Side-chain swaps in a minibinder against MlaB

The target is the STAS-domain protein MlaB from Piscirickettsiaceae: MRSPRKTMASEPVRNQLAQVADRLYVSGPLTLETVPSLYAALQNLSPPLRRVDLQAVERVDSSALAWLLALCPLAGGGSPTFENPPENLRTLARLYELDFLRFSPSEPAS

The starting design was this 74-residue minibinder: MLSAEELIQIAKLHINMLRKYNKHLTRKNKRMFAGFHYEQLYQAADGLSEEEREKVKEELEEEVEKYMEEIDAQ

The site on the target was mostly helical. It included V35, P36 and Y39, a stretch running from S62 and S63 through L65, A66, W67, L69 and A70 to C72 and P73, and the pair L95 and Y96. Loops supplied L32, L98 and F100, along with the acidic E33, D61 and E97.

All the structures and outcomes here are predictions from a model, and none has been checked at the bench. Each round made one or two swaps in the binder and was compared with the template, meaning the best design up to that point. The first template was the starting design, which the model could not place on the target with confidence.

Round 1. F36A/H37G left computed binding essentially unchanged. Both swaps removed a ring from the binder's second helix, leaving a methyl group at 36 and no side chain at 37. The binder had no reliable placement before or after, so there were no contacts to compare. The starting design remained the template.

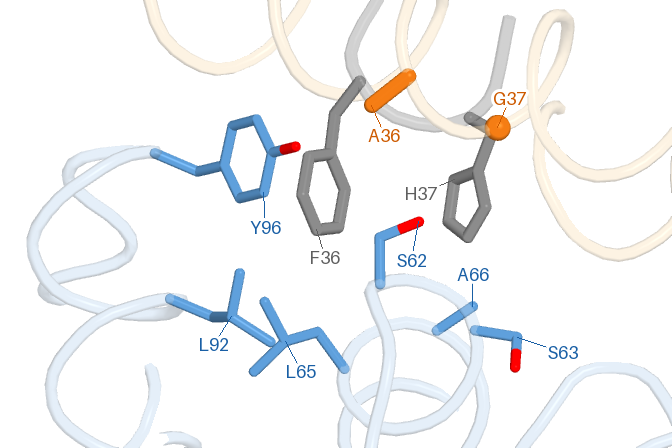
F36A/H37G near target S62, S63 and Y96, with old side chains in gray, new ones in orange and target residues in blue. In every panel, a dashed line is a polar contact in that particular model; the text goes by what most predictions agree on, which may be fewer bonds.

Round 2. F36A/Q40D was favored by the calculation. The binder now settled into a defined pose, with A36 against target Y96 and D40 hydrogen bonding to both the side chain and the backbone of target S62. A short carboxylate is a good acceptor for a hydroxyl and a backbone NH, which may have offset the repulsion from target D61 close by. F36A had not helped when paired with H37G, but neither swap was tried alone, so the credit belonged to the pair. Both were carried forward.

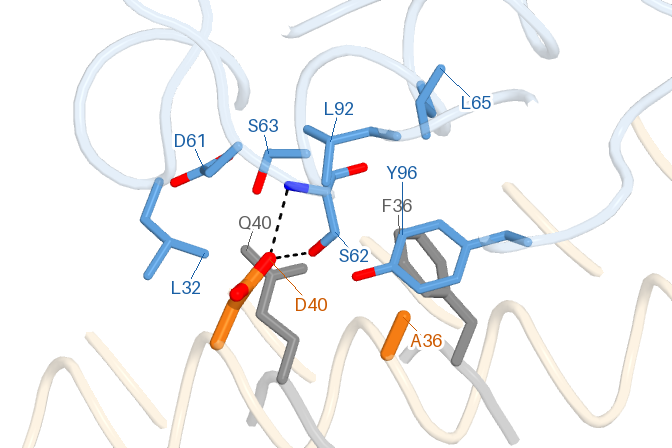
F36A/Q40D with target D61, S62 and Y96.

Round 3. With A36D/D40P, computed binding went down. The pose became uncertain, leaving no support for the contact with target Y96 or the hydrogen bonds to target S62. Aspartate at 36 put a charge where a methyl group had met an aromatic ring, while proline at 40 removed the carboxylate and could have distorted the second helix. Either was a plausible cause, and the template was kept.

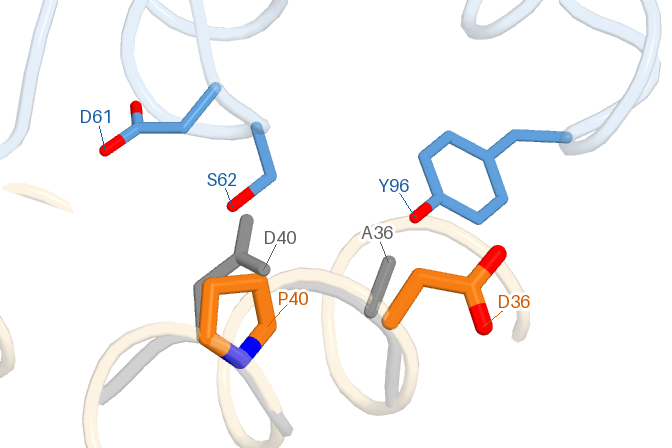
A36D/D40P laid onto the earlier design's pose, with target D61, S62 and Y96.

Round 4. The calculation disfavored M1A/L41K. M1, at the binder's N-terminus, had made no steady contact, whereas L41 in the second helix had rested against target L32. The variant could not be placed reliably. Replacing one half of a leucine pair with a charged lysine looked like the more probable problem, although the two swaps were not separated. Neither was retained.

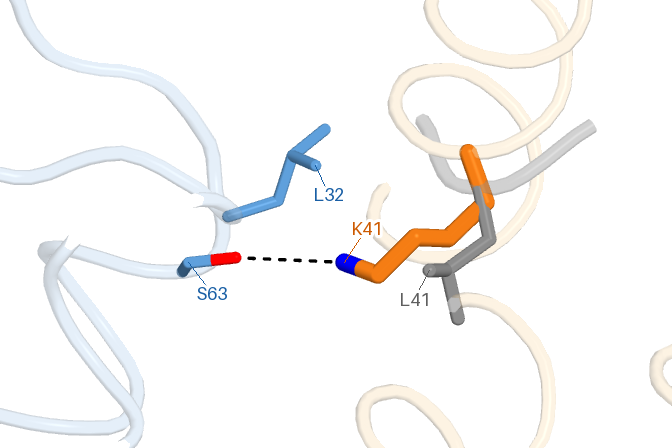
L41K beside target L32 and S63.

Round 5. D40V/L41H lowered computed binding, and it too left the pose unresolved. Valine could not supply the hydrogen bonds that binder D40 had made to target S62, and histidine offered target L32 a more polar partner than leucine. Removing the like-charge pairing with target D61 was evidently not enough to compensate. The template stayed as it was.

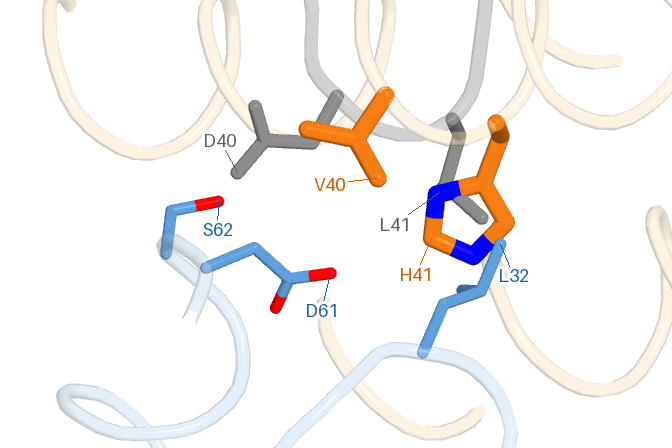
D40V/L41H with target L32, D61 and S62.

Round 6. H14M raised computed binding. This position in the binder's first helix touched target S63 both as histidine and as methionine. The new contacts appeared elsewhere, with binder M17 reaching target A66 and binder D40 lying against target D61. The flexible methionine may have let the helices seat more closely than the rigid imidazole had. As a lone swap, H14M could take the credit, and it joined the template.

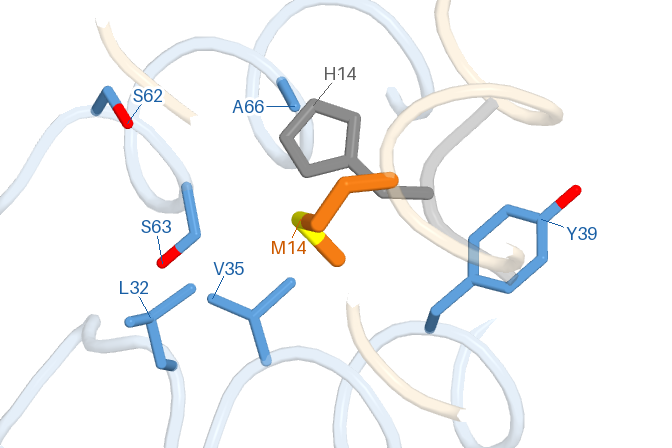
H14M among target V35, Y39, S63 and A66.

Round 7. Computed binding fell with L25W/H37Y. Tryptophan, in the loop between the first two helices, kept the leucine's contact with target L69. Tyrosine at 37 lay against target S63 and gave up the histidine's hydrogen bond and packing with target S62. Binder L2 picked up target L32, but binder K28, N29 and F33 lost their packing with target E97, L98 and S62, respectively. The two larger rings may have shifted the second helix, and both swaps were dropped.

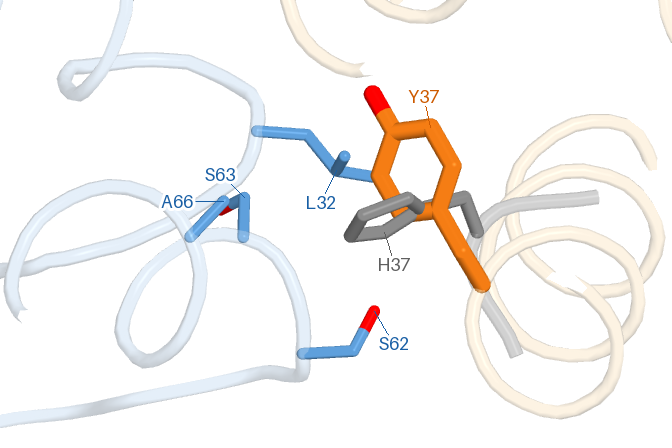
H37Y near target S62, S63 and A66.

Round 8. M14H/A36L was strongly disfavored by the calculation. Locally it looked productive: the restored H14 traded target S63 for packing with target Y39 and A66 and a hydrogen bond to Y39, while L36 touched target S62 as well as Y96. Binder H37 also reached target S63. However, binder M17 lost target A66, K28 lost its packing with target E97, and F33 lost target Y96. Undoing round 6 probably explained part of the drop, and the larger leucine may have crowded F33 away from Y96. The template kept M14 and A36.

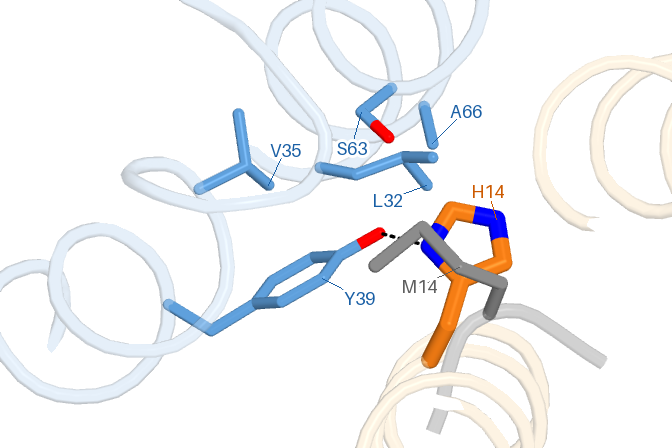
M14H with target Y39, S63 and A66.

Round 9. M14F/K28G brought computed binding down. Phenylalanine touched target A66 in place of S63, and glycine at 28, early in the second helix, gave up the lysine's packing and salt bridge with target E97. Binder N29 also lost target L98 and D40 lost its packing with target D61, despite new contacts from L2 and H37. The missing salt bridge was a reasonable suspect, but so was a rigid ring at 14, where histidine had also fared worse than methionine. The variant was set aside.

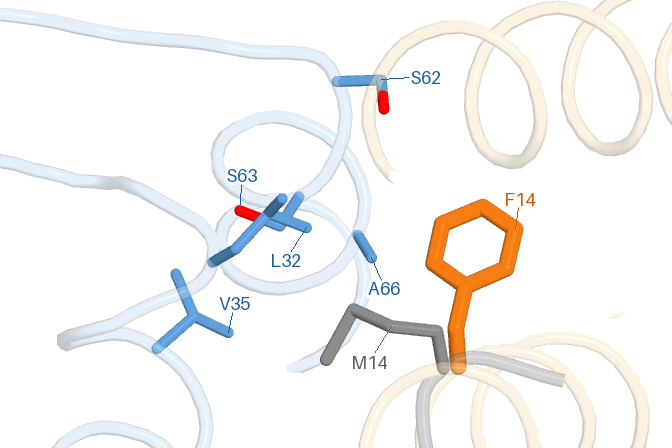
M14F near target S62, S63 and A66.

Round 10. The pair H24L/H37G was disfavored by the calculation. At the end of the first helix, leucine lay against target F100 just as histidine had. Glycine at 37 only grazed target S62 and lost the hydrogen bond to it. Elsewhere, binder F33 lost target L98 while binder L2 gained target L32. The contacts pointed more toward position 37, where glycine would also be expected to loosen the helix. The template was unchanged.

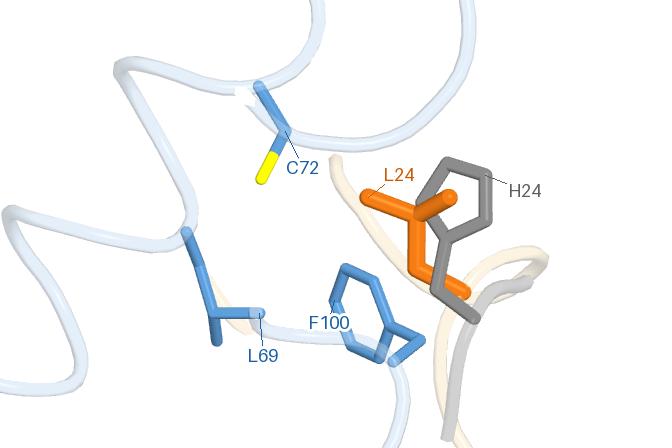
H24L beside target L69, C72 and F100.

Round 11. On its own, L13Y sent computed binding sharply down. L13, in the binder's first helix, had fitted against target P36 and Y39, and with tyrosine there the model no longer found a dependable pose. That patch seemed to suit a compact aliphatic side chain and may have had no room for a long ring with a polar tip. Leucine stayed.

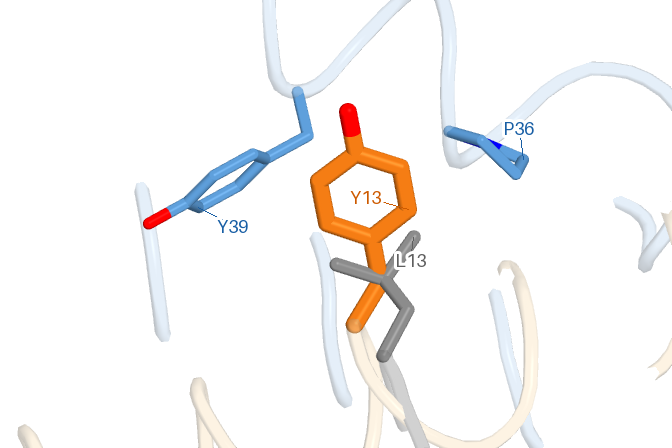
L13Y against target P36 and Y39.

Round 12. Computed binding went up by a large margin with H24L/L25Y. L24 now touched target L69 as well as F100, and Y25 kept target L69 while extending to L98. Binder Y21 gained packing and a hydrogen bond with target Y39, and binder M32 reached target E97. There were losses too: binder N29's hydrogen bond to the target Y96 backbone, F33's contact with target L69 and D40's packing with target D61. Better coverage of the nonpolar patch at target L69, L98 and F100 was a likely reason for the gain. H24L had not reached L69 in round 10, so the two swaps may have worked together. Both went into the template.

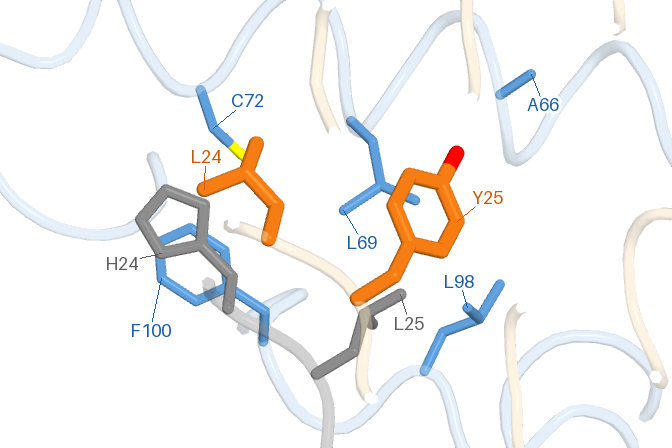
H24L/L25Y with target L69, L98 and F100.

Round 13. I10T/M17I produced a steep fall in computed binding. Both first-helix positions kept their partners, target L32 and P36 for residue 10 and target Y39 and A66 for residue 17. Yet binder Y21 lost its hydrogen bond to target Y39 and K28 lost its packing with target E97, while L2 gained target L32. Threonine brought a hydroxyl to a nonpolar patch, and isoleucine changed the shape presented to Y39, so the same neighbors may have concealed a poorer fit. Neither swap was kept.

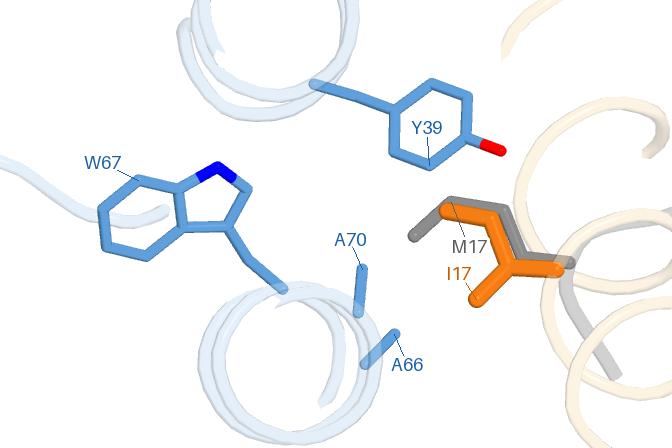
M17I near target Y39, A66, W67 and A70.

Round 14. M17I alone was heavily disfavored by the calculation. Methionine had lain against target Y39 and A66, whereas the isoleucine variant had no trustworthy pose. This swap was therefore sufficient for a loss like that of round 13, which left the effect of I10T unknown. Both residues are hydrophobic, so shape was the likely issue: isoleucine branches next to the backbone and lacks methionine's flexible reach. M17 was retained.

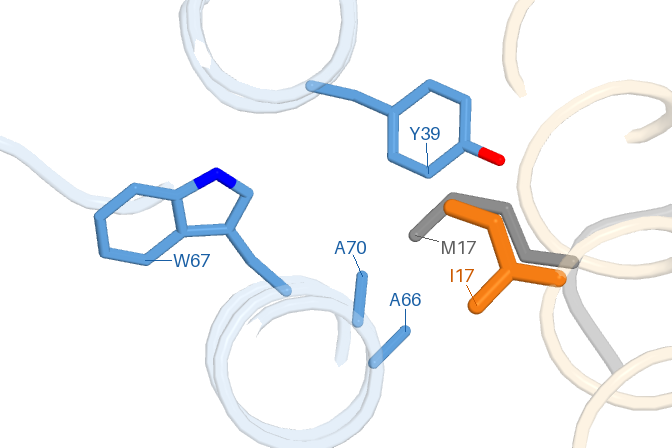
M17I with target Y39, A66 and the neighboring W67 and A70.

Round 15. Y21N cut computed binding substantially. The binder's tyrosine, late in the first helix, had spanned target Y39, A70 and P73 and hydrogen bonded to Y39. Asparagine merely brushed target L69, A70 and P73. It can form hydrogen bonds, but was presumably too short to reach Y39 and too small to replace the ring's surface. The template kept Y21.

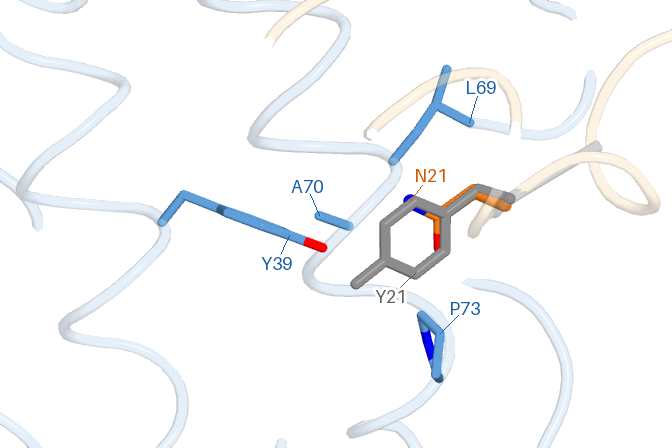
Y21N among target Y39, L69, A70 and P73.

Round 16. For M1G/H37V, computed binding went far down. Binder M1 had only skimmed target E33, so glycine gave up little there. Valine at 37 lost the hydrogen bond to target S62 and most of the contact with it, and binder Y21 lost its hydrogen bond to target Y39. A new contact from binder M14 to target V35 and a hydrogen bond from the A36 backbone to target S62 did not make up for this. As in rounds 7 and 10, the drop coincided with losing H37's bond to S62, though each time a second swap was present. The template stood.

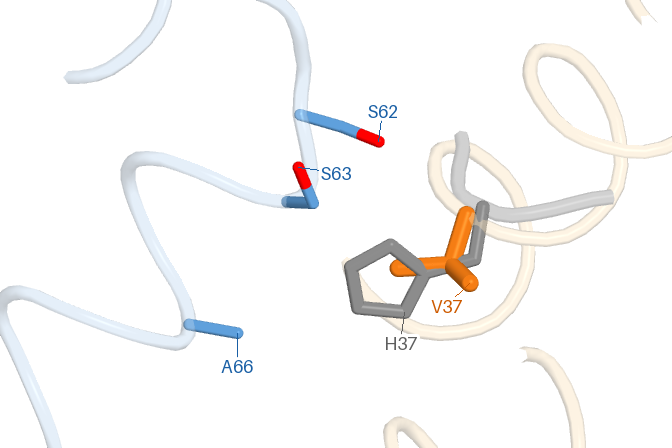
H37V near target S62, S63 and A66.

Round 17. The calculation came out strongly against L18F. L18, in the binder's first helix, had no steady contact with the target, yet the phenylalanine variant could not be docked with confidence. The contacts did not explain this, although the larger ring may have disturbed the binder's own packing. The swap was not adopted.

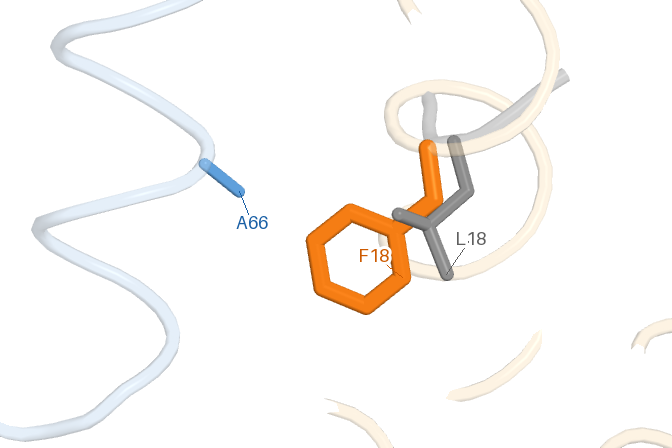
L18F with target A66.

The best design overall was the one from round 12, carrying H14M/H24L/L25Y/F36A/Q40D. Its computed binding was far above that of the start, and its interface was predicted with confidence.

Its sequence was: MLSAEELIQIAKLMINMLRKYNKLYTRKNKRMFAGAHYEDLYQAADGLSEEEREKVKEELEEEVEKYMEEIDAQ

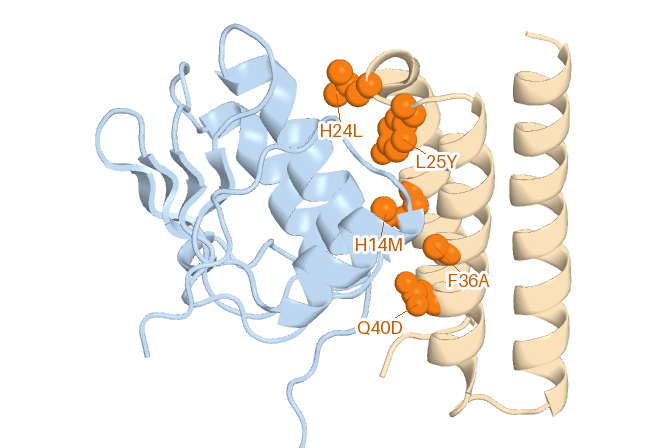
The final complex, with the target in pale blue, the binder in pale orange and the side chains that differ from the start as orange spheres.

Taken together, the predictions favored a first helix with well-fitted nonpolar side chains: binder I10 on target L32 and P36, L13 on target P36 and Y39, and flexible methionines at 14, by target S63, and at 17, on target Y39 and A66. At 21 they favored a tyrosine that could both cover target Y39, A70 and P73 and hydrogen bond to Y39. Binder L24 and Y25 together suited the nonpolar patch of target L69, L98 and F100.

Along the second helix, the favored design mixed polar and nonpolar contacts. Binder K28 formed a salt bridge with target E97, and N29 hydrogen bonded to that residue's backbone. Binder M32, F33 and a small A36 surrounded target Y96, with F33 also reaching target S62, L65, A66 and L98, though 29, 32 and 33 were never varied. Binder H37 and D40 gave target S62 its hydrogen-bonding partners, and L41 covered target L32.

The clearest things to avoid, each strongly disfavored as a single swap, were tyrosine at binder position 13, isoleucine at 17, phenylalanine at 18 and asparagine at 21. With less certainty, since they came in pairs, the predictions also argued against rings at 14, a larger or charged residue at 36, polar residues at 41, and giving up the salt bridge at 28 or the hydrogen bonds from 37 and 40 to target S62.